Q: The target is a four helix bundle protein from Roseisolibacter agri.

Target sequence: MQPARRPSQPAVSFRDLRVWQEAIKLVVDVRPLCANLRQSRHWDLADQLRRAARSVHANLAEGWGRRTVRDRAKFYTESWSSLQEVETLLIEASTDDCTPAELLQPCIRRVHNTTRLLSAFRRATREKTESAEAEDGTAEDGTASNDEA

Starting minibinder: SEIEEKIKKAKEKLKDAQLELLRIARAAEEQGPKSPGAKERKRKFDRTVKEIRSLIKFLKDNSNSKKIKDIVEVAELMLKAAEED

Backbone model:
Amino acid sequence: MQPARRPSQPAVSFRDLRVWQEAIKLVVDVRPLCANLRQSRHWDLADQLRRAARSVHANLAEGWGRRTVRDRAKFYTESWSSLQEVETLLIEASTDDCTPAELLQPCIRRVHNTTRLLSAFRRATREKTESAEAEDGTAEDGTASNDEA
Amino acid sequence: SEIEEKIKKAKEKLKDAQLELLRIARAAEEQGPKSPGAKERKRKFDRTVKEIRSLIKFLKDNSNSKKIKDIVEVAELMLKAAEED
Repeated sequence: MQPARRPSQPAVSFRDLRVWQEAIKLVVDVRPLCANLRQSRHWDLADQLRRAARSVHANLAEGWGRRTVRDRAKFYTESWSSLQEVETLLIEASTDDCTPAELLQPCIRRVHNTTRLLSAFRRATREKTESAEAEDGTAEDGTASNDEA
Repeated sequence: SEIEEKIKKAKEKLKDAQLELLRIARAAEEQGPKSPGAKERKRKFDRTVKEIRSLIKFLKDNSNSKKIKDIVEVAELMLKAAEED
């Protein structure tokens, strides 16, 4: 029997991060939409959407591998920017005459959930940066732990 | 026709309003809920929400096409998500 509330296990890999797991599901969710966009000859929109969705999880993984909190925060901001780009592209797709709602709705829900998780994740990263700077008054480029989930 | 042109313009205005709502949400996330601009962002958010609702109503009242129904359903979902913060 495992405790329902055991959040203390540190993340070992970016694959343990809930936000990363959601970002992977976003890639899966956009595939049918991208296929529909290509069939409708919106090739540039489909390619941009595919690339933006991949960048969300790729930047999370890249940031997790960085040693400094500042470097990690930079990649997480790039992931945030990619997620905003996905939402922008979904809005553009939604107002084109060729895109069925049933292809867009799962993507929109996924973006909303990923945004919520990423916002919390970035907030936690900023709080660690601020705490480390306040504690010692030194630059925090090389000392922060990468073990939060 | 005149109504078809108004529908086309309403779709473009809807897209622009949805993008504006997204920009407001992004700024709120980056600046925080108690930043100096929060009051103005809230007013702009509320105005943009009202505009989106008005455009949705116009589209519903002036078209029964599946394409417009799809656009409206997506816009309503995005609005619900934006209002949940």

A: All structures here, and every gain, loss or tie, are computed rather than measured.

Q: Round 1 edits the binder's glutamine 18 to glutamate and glutamate 73 to aspartate. Gln18, on helix 1, rests against target Ile91, while Glu73, on helix 3, grazes target Ala101 and Gln105. What happens?

A: The variant ranks far worse, with no reliable pose, so the starting design remains the template. A charge beside greasy Ile91 may be costly, though the shortened side chain at 73 could contribute.

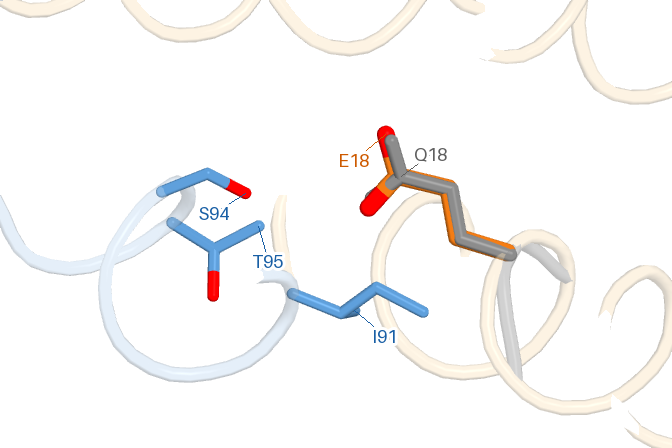
Glutamine 18 to glutamate, overlaid on the earlier pose near target Ile91, Ser94 and Thr95, with the old side chain gray, the new orange and target residues blue. These views use one predicted model apiece and draw its polar contacts as dashes; the text goes by what most predictions agree on, which may be fewer bonds.

Q: Round 2 takes lysine 67 to arginine and leucine 77 to methionine. On helix 3, Lys67 touches target Asp97, and Leu77 lies against target Gln105, Ile108 and Arg109.

A: The ranking holds level, and neither edit is kept. Both replacements meet the same partners, probably because one stays positive and the other hydrophobic.

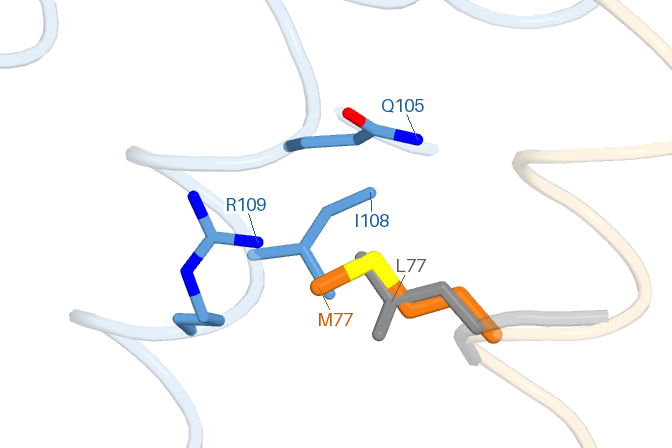
Leucine 77 to methionine beside target Gln105, Ile108 and Arg109.

Q: What about round 3, arginine 26 to phenylalanine with methionine 78 to lysine? Arg26 on helix 1 touches target Gln84; Met78 on helix 3 nestles against target Leu90, Ile91 and Ile108.

A: This pair underperforms badly in silico and is dropped. No dependable pose emerges. Burying lysine's charge among hydrophobic residues is a plausible cause, but the phenylalanine may share the blame.

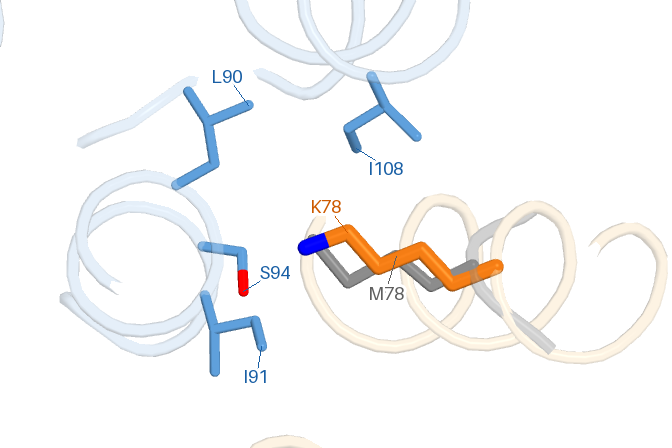
Methionine 78 to lysine, overlaid on the earlier pose near target Leu90, Ile91 and Ile108.

Q: Round 4 edits only glutamine 18 to leucine, at the contact with target Ile91.

A: It ranks far better and becomes the template. Leu18 meets the same Ile91, so the gain likely comes from matching a nonpolar surface without having to strip water from a polar amide.

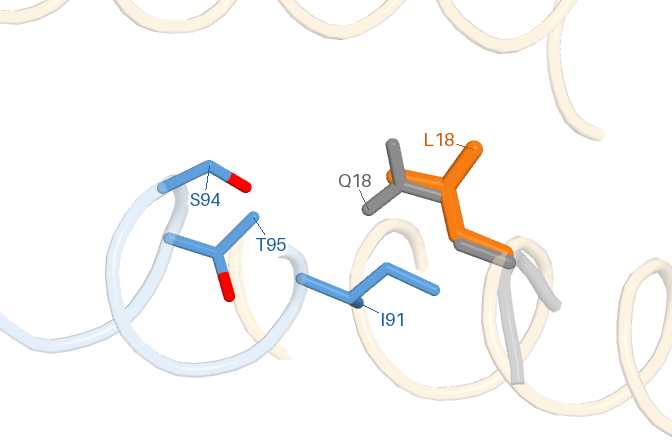
Glutamine 18 to leucine near target Ile91, Ser94 and Thr95.

Q: Round 5 combines glutamate 29 to leucine with methionine 78 to glutamine. Glu29 touches target Trp80, hydrogen-bonds to Ser119 and forms a salt bridge with Arg123. Met78 sits on the target's Leu90, Ile91 and Ile108.

A: Together they outperform the template in silico, and both carry forward. Leu29 keeps just Trp80, while Gln78 touches Ile108 and hydrogen-bonds to target His112. Binder Leu14 gains target Thr95, and binder Arg26 trades a hydrogen bond to target Gln84 for one to Trp80's backbone. A nonpolar partner for Trp80 or the new bond to His112 could explain the gain.

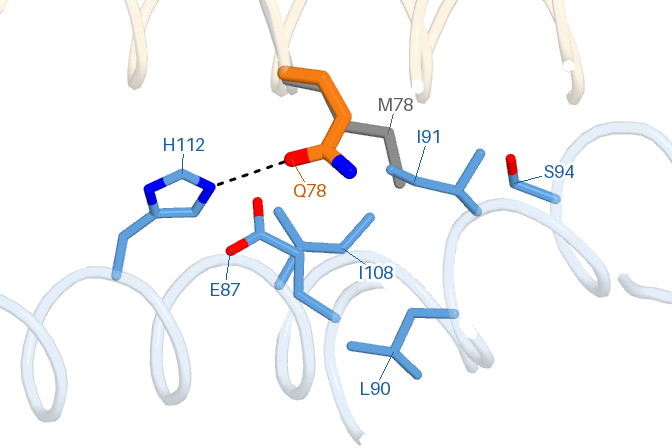
Methionine 78 to glutamine among target Leu90, Ile91, Ile108 and His112.

Q: In round 6 it is glutamate 30 to arginine. Glu30 hydrogen-bonds to target Trp80 and pairs with target Arg122.

A: The ranking is far worse, so Glu30 stays. Arg30 finds no lasting partner, the pose shifts, and binder Lys11 loses its salt bridge to target Asp97. Repulsion from Arg122 probably unsettles the arrangement.

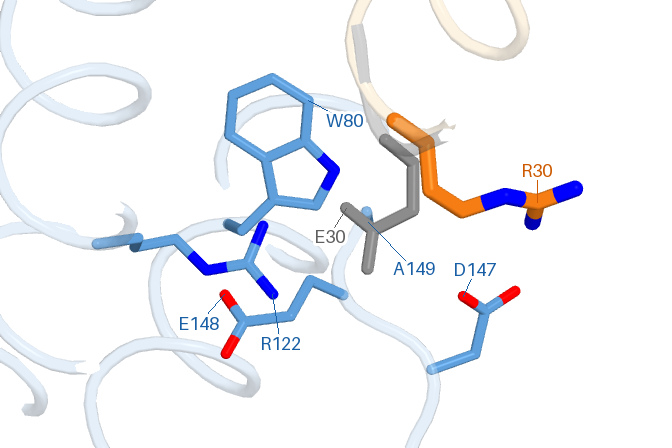
Glutamate 30 to arginine near target Trp80 and Arg122.

Q: Round 7 tries leucine 29 to alanine and lysine 67 to histidine. These touch target Trp80 and Asp97, respectively.

A: It is about a tie, leaving the template as it is. Ala29 still reaches Trp80, and His67 moves to target Cys98. Binder Lys15 gains a salt bridge to target Asp96 as Lys11 loses its own, which may even things out.

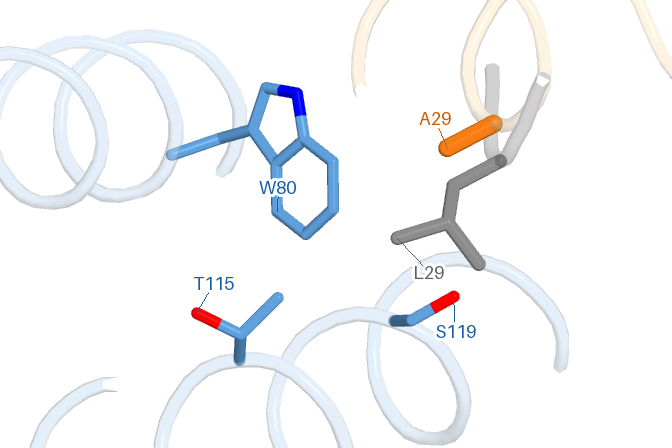
Leucine 29 to alanine near target Trp80, Thr115 and Ser119.

Q: Round 8 pairs leucine 22 to valine with leucine 29 to alanine. Leu22 spans target Glu87, Thr88 and Ile91, and Leu29 leans on target Trp80.

A: The ranking hardly moves, and neither is adopted. Val22 retains only Glu87, Ala29 keeps Trp80, and binder Gln78 gains a hydrogen bond to Glu87 while leaving target Ile108. Position 29 apparently needs little bulk.

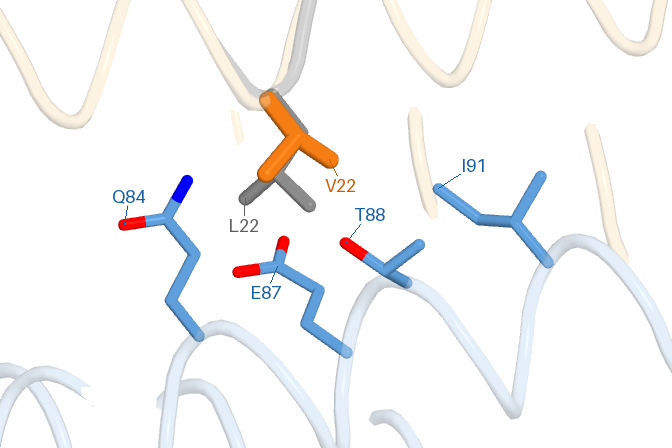
Leucine 22 to valine near target Glu87, Thr88 and Ile91.

Q: How does round 9 fare, with lysine 67 to glutamate and valine 74 to alanine? Lys67 touches target Asp97, and Val74 fits among target Ser94, Ala101, Leu104 and Ile108.

A: It ranks far worse and is discarded, with no trustworthy pose. Glutamate may repel Asp97, and alanine may leave a hydrophobic hollow unfilled; the effects cannot be separated.

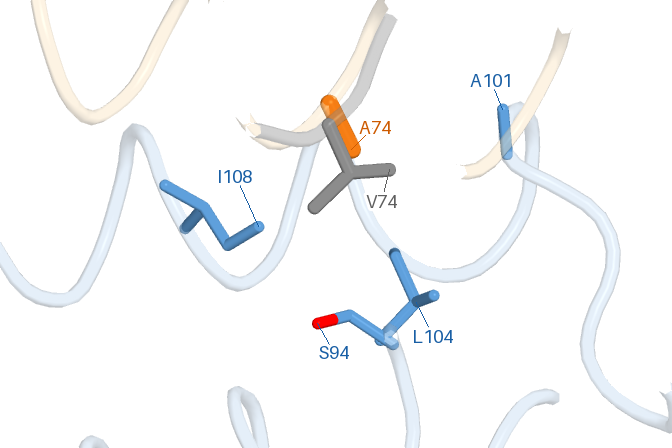
Valine 74 to alanine, overlaid on the earlier pose among target Ser94, Ala101, Leu104 and Ile108.

Q: Round 10 is lysine 11 to glutamate alone. Lys11, on helix 1, forms a salt bridge with target Asp97.

A: The variant underperforms heavily in silico, so Lys11 remains. Glu11 holds no steady contact, and binder Leu14, Lys15 and Lys67 lose contacts too. An acid facing Asp97 likely pushes this end of the interface apart.

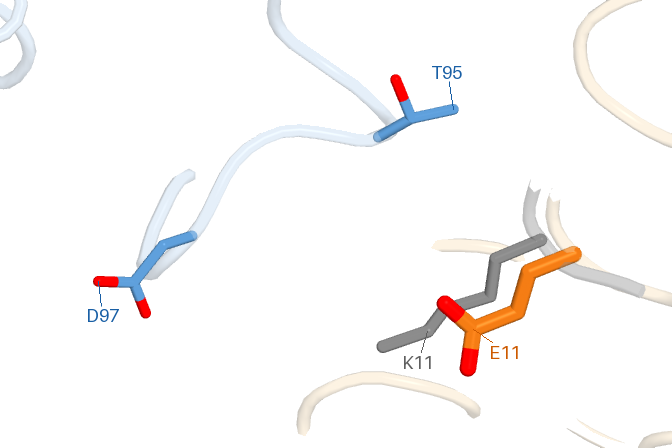
Lysine 11 to glutamate near target Thr95 and Asp97.

Q: Round 11 brings isoleucine 71 to glutamate and leucine 77 to methionine. Ile71 rests on target Thr95, and Leu77 on target Gln105, Ile108 and Arg109.

A: They rank far worse and are set aside. Glu71 only brushes target Ser94 and Asp97, and Met77 loses Arg109. Since methionine was tolerated in round 2, the likelier cause is replacing a hydrophobic contact with an acid near Asp97.

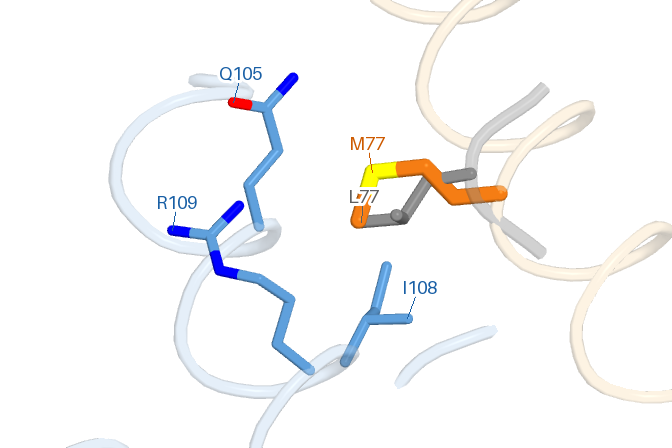
Leucine 77 to methionine near target Gln105, Ile108 and Arg109.

Q: Round 12 changes leucine 18 to glutamate and leucine 77 to glutamine. Leu18 covers target Ile91, and Leu77 has the same partners as before.

A: The result ranks worse, and both leucines stay. Glu18 still touches Ile91; Gln77 keeps target Gln105 and Ile108 and hydrogen-bonds to Gln105's backbone, but loses Arg109. Polar groups probably suit these isoleucines less well, consistent with round 4.

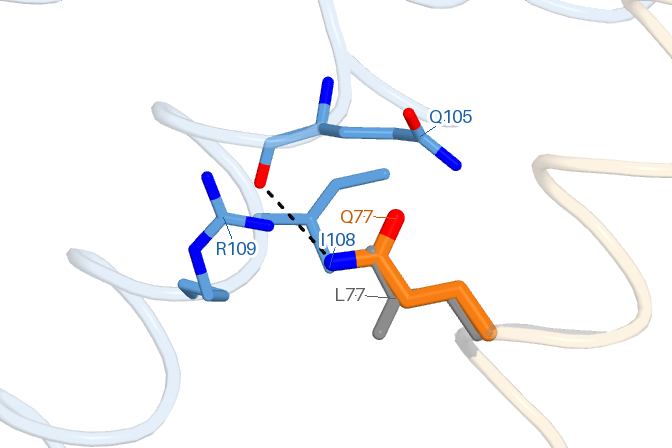
Leucine 77 to glutamine beside target Gln105, Ile108 and Arg109.

Q: For round 13, take lysine 11 to histidine and leucine 14 to tyrosine. Lys11 pairs with target Asp97, and Leu14 touches target Thr95.

A: Far worse is how they rank, so the template stands. Neither ring settles against the target, the pose shifts, and binder Ile71 loses Thr95. Rings may fit poorly here, though either edit could be responsible.

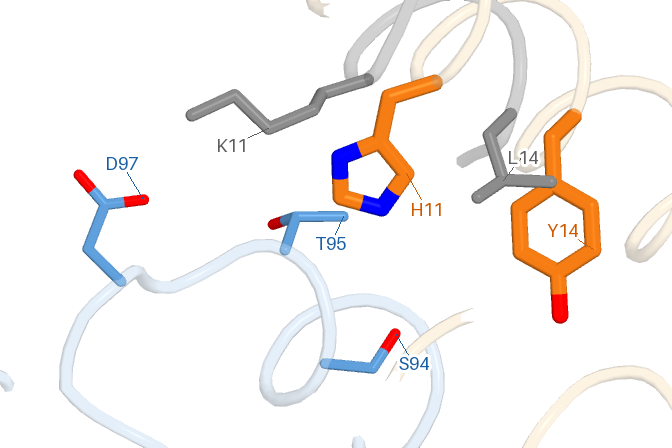
Lysine 11 to histidine and leucine 14 to tyrosine near target Ser94, Thr95 and Asp97.

Q: Round 14 has leucine 22 to methionine and alanine 81 to leucine. Leu22 contacts target Glu87, Thr88 and Ile91; Ala81, late in helix 3, touches target His112.

A: The pair ranks better and forms the new template. Met22 exchanges Thr88 for target Gln84, and Leu81 adds target Ile108. Binder Leu29 also reaches target Ser119. Longer nonpolar side chains plausibly fill the interface more fully, though neither can be credited alone.

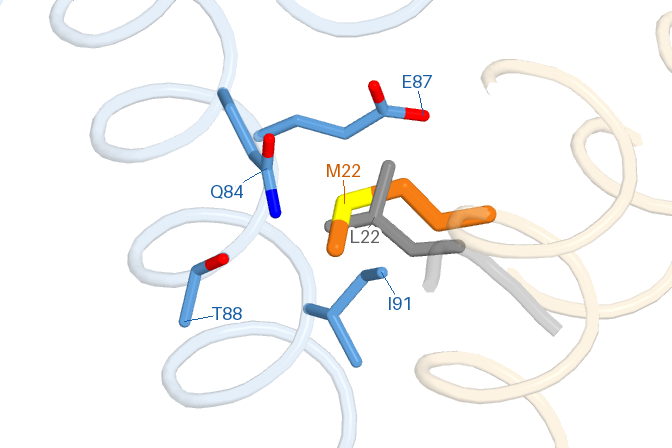
Leucine 22 to methionine among target Gln84, Glu87, Thr88 and Ile91.

Q: Round 15 tests lysine 11 to glutamine and leucine 14 to isoleucine, at the contacts with target Asp97 and Thr95.

A: The ranking is essentially unchanged, and the edits are not kept. Gln11 hydrogen-bonds to Thr95's backbone, Ile14 skims Thr95, and binder Lys15 pairs with target Asp96. The Lys11 salt bridge thus seems replaceable when other polar contacts form.

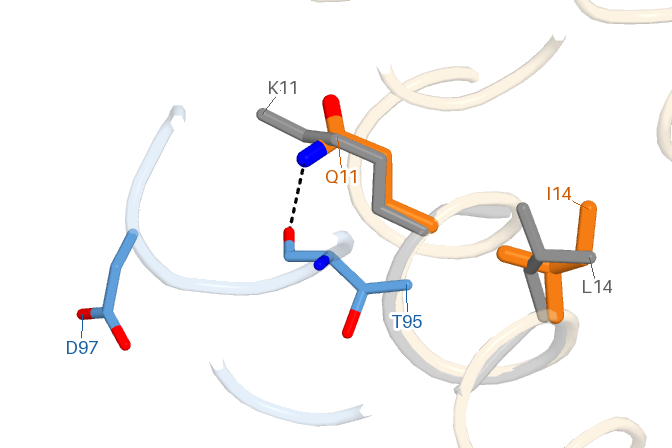
Lysine 11 to glutamine and leucine 14 to isoleucine near target Thr95 and Asp97.

Q: Round 16 edits lysine 11 to tyrosine and glutamate 30 to tyrosine. Lys11 pairs with target Asp97, while Glu30 touches target Trp80 and pairs with Arg122.

A: This underperforms by a wide margin in silico and is dropped. Tyr11 merely grazes target Thr95, and Tyr30 does the same with Arg122. Losing salt bridges at both ends of the interface, with little in return, is the probable reason.

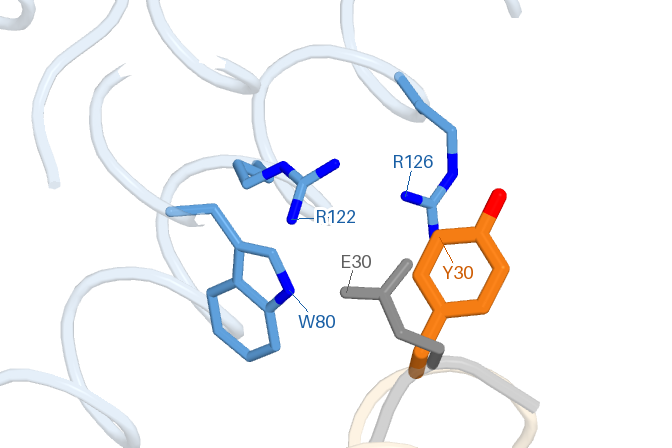
Glutamate 30 to tyrosine near target Trp80, Arg122 and Arg126.

Q: Round 17 makes glutamate 73 to glutamine and leucine 81 to valine. Glu73 touches target Ala101 and hydrogen-bonds to Gln105; Leu81 lies on target Ile108 and His112.

A: It ranks alongside the template, which is retained. Gln73 keeps only Ala101. Val81 loses Ile108 but still touches His112 and hydrogen-bonds to it through the backbone. The lost contacts appear dispensable.

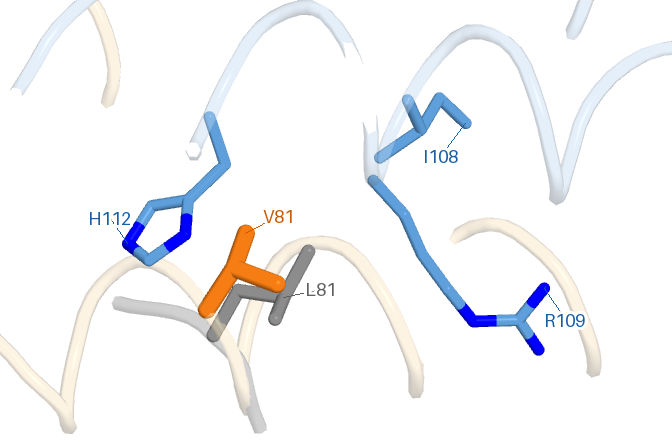
Leucine 81 to valine near target Ile108, Arg109 and His112.

Q: And round 18, arginine 26 to asparagine? Arg26 touches target Trp80 and Gln84, hydrogen-bonds to Leu83's backbone and forms a salt bridge with Glu87.

A: No real difference in rank appears, so Arg26 stays. Asn26 keeps Trp80 and hydrogen-bonds to Glu87, suggesting that a neutral polar group can serve here.

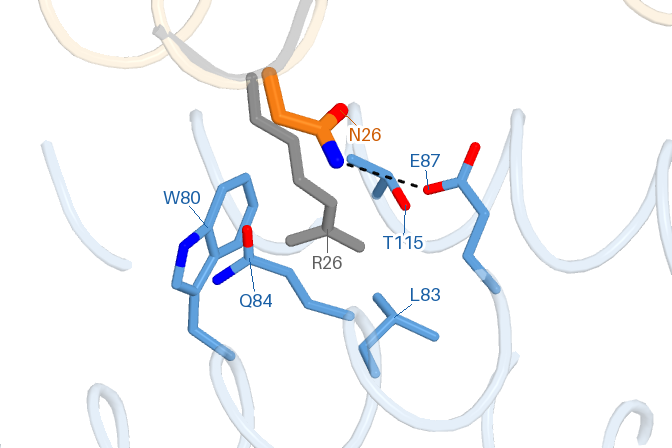
Arginine 26 to asparagine near target Trp80, Leu83, Gln84 and Glu87.

Q: Which design is best overall?

A: The template from round 14, carrying Leu18, Met22, Leu29, Gln78 and Leu81. It ranks far better than the start, with a confidently predicted interface.

Final sequence: SEIEEKIKKAKEKLKDALLELMRIARAALEQGPKSPGAKERKRKFDRTVKEIRSLIKFLKDNSNSKKIKDIVEVAELQLKLAEED

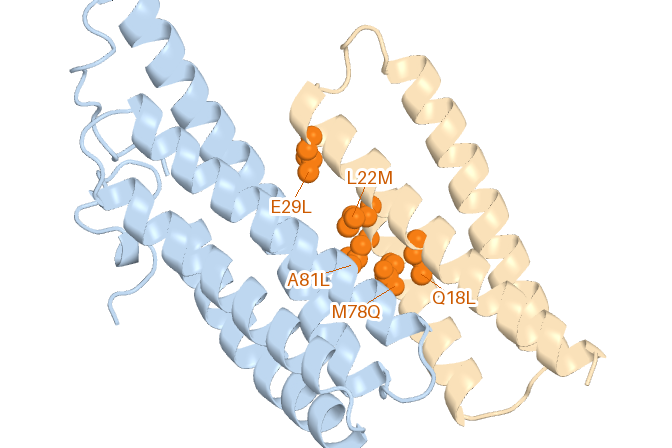
The final complex, with the target pale blue, the binder pale orange and side chains that differ from the start as orange spheres.

Q: What does this target want from a binder?

A: The predictions favor a hydrophobic center on helices 1 and 3. The clearest gain is leucine at binder position 18, against target Ile91, with Met22 alongside. Binder Ile71, Val74, Leu77 and Leu81 cover the target's surface from Ser94 and Thr95 to Ile108 and His112, though evidence for these comes from paired edits. Position 78 accepts neutral glutamine, and leucine or alanine at 29 suits target Trp80.

At the edges, they favor lysine or glutamine at binder position 11 near target Asp97, glutamate at 30 facing target Arg122, and a hydrogen-bond donor at 26 near target Glu87. They most clearly disfavor reversing the charge at 11 or 30. Less certainly, they warn against charges at 18, 71 or 78, an acid at 67, shrinking 74, and rings at 11, 14 or 30.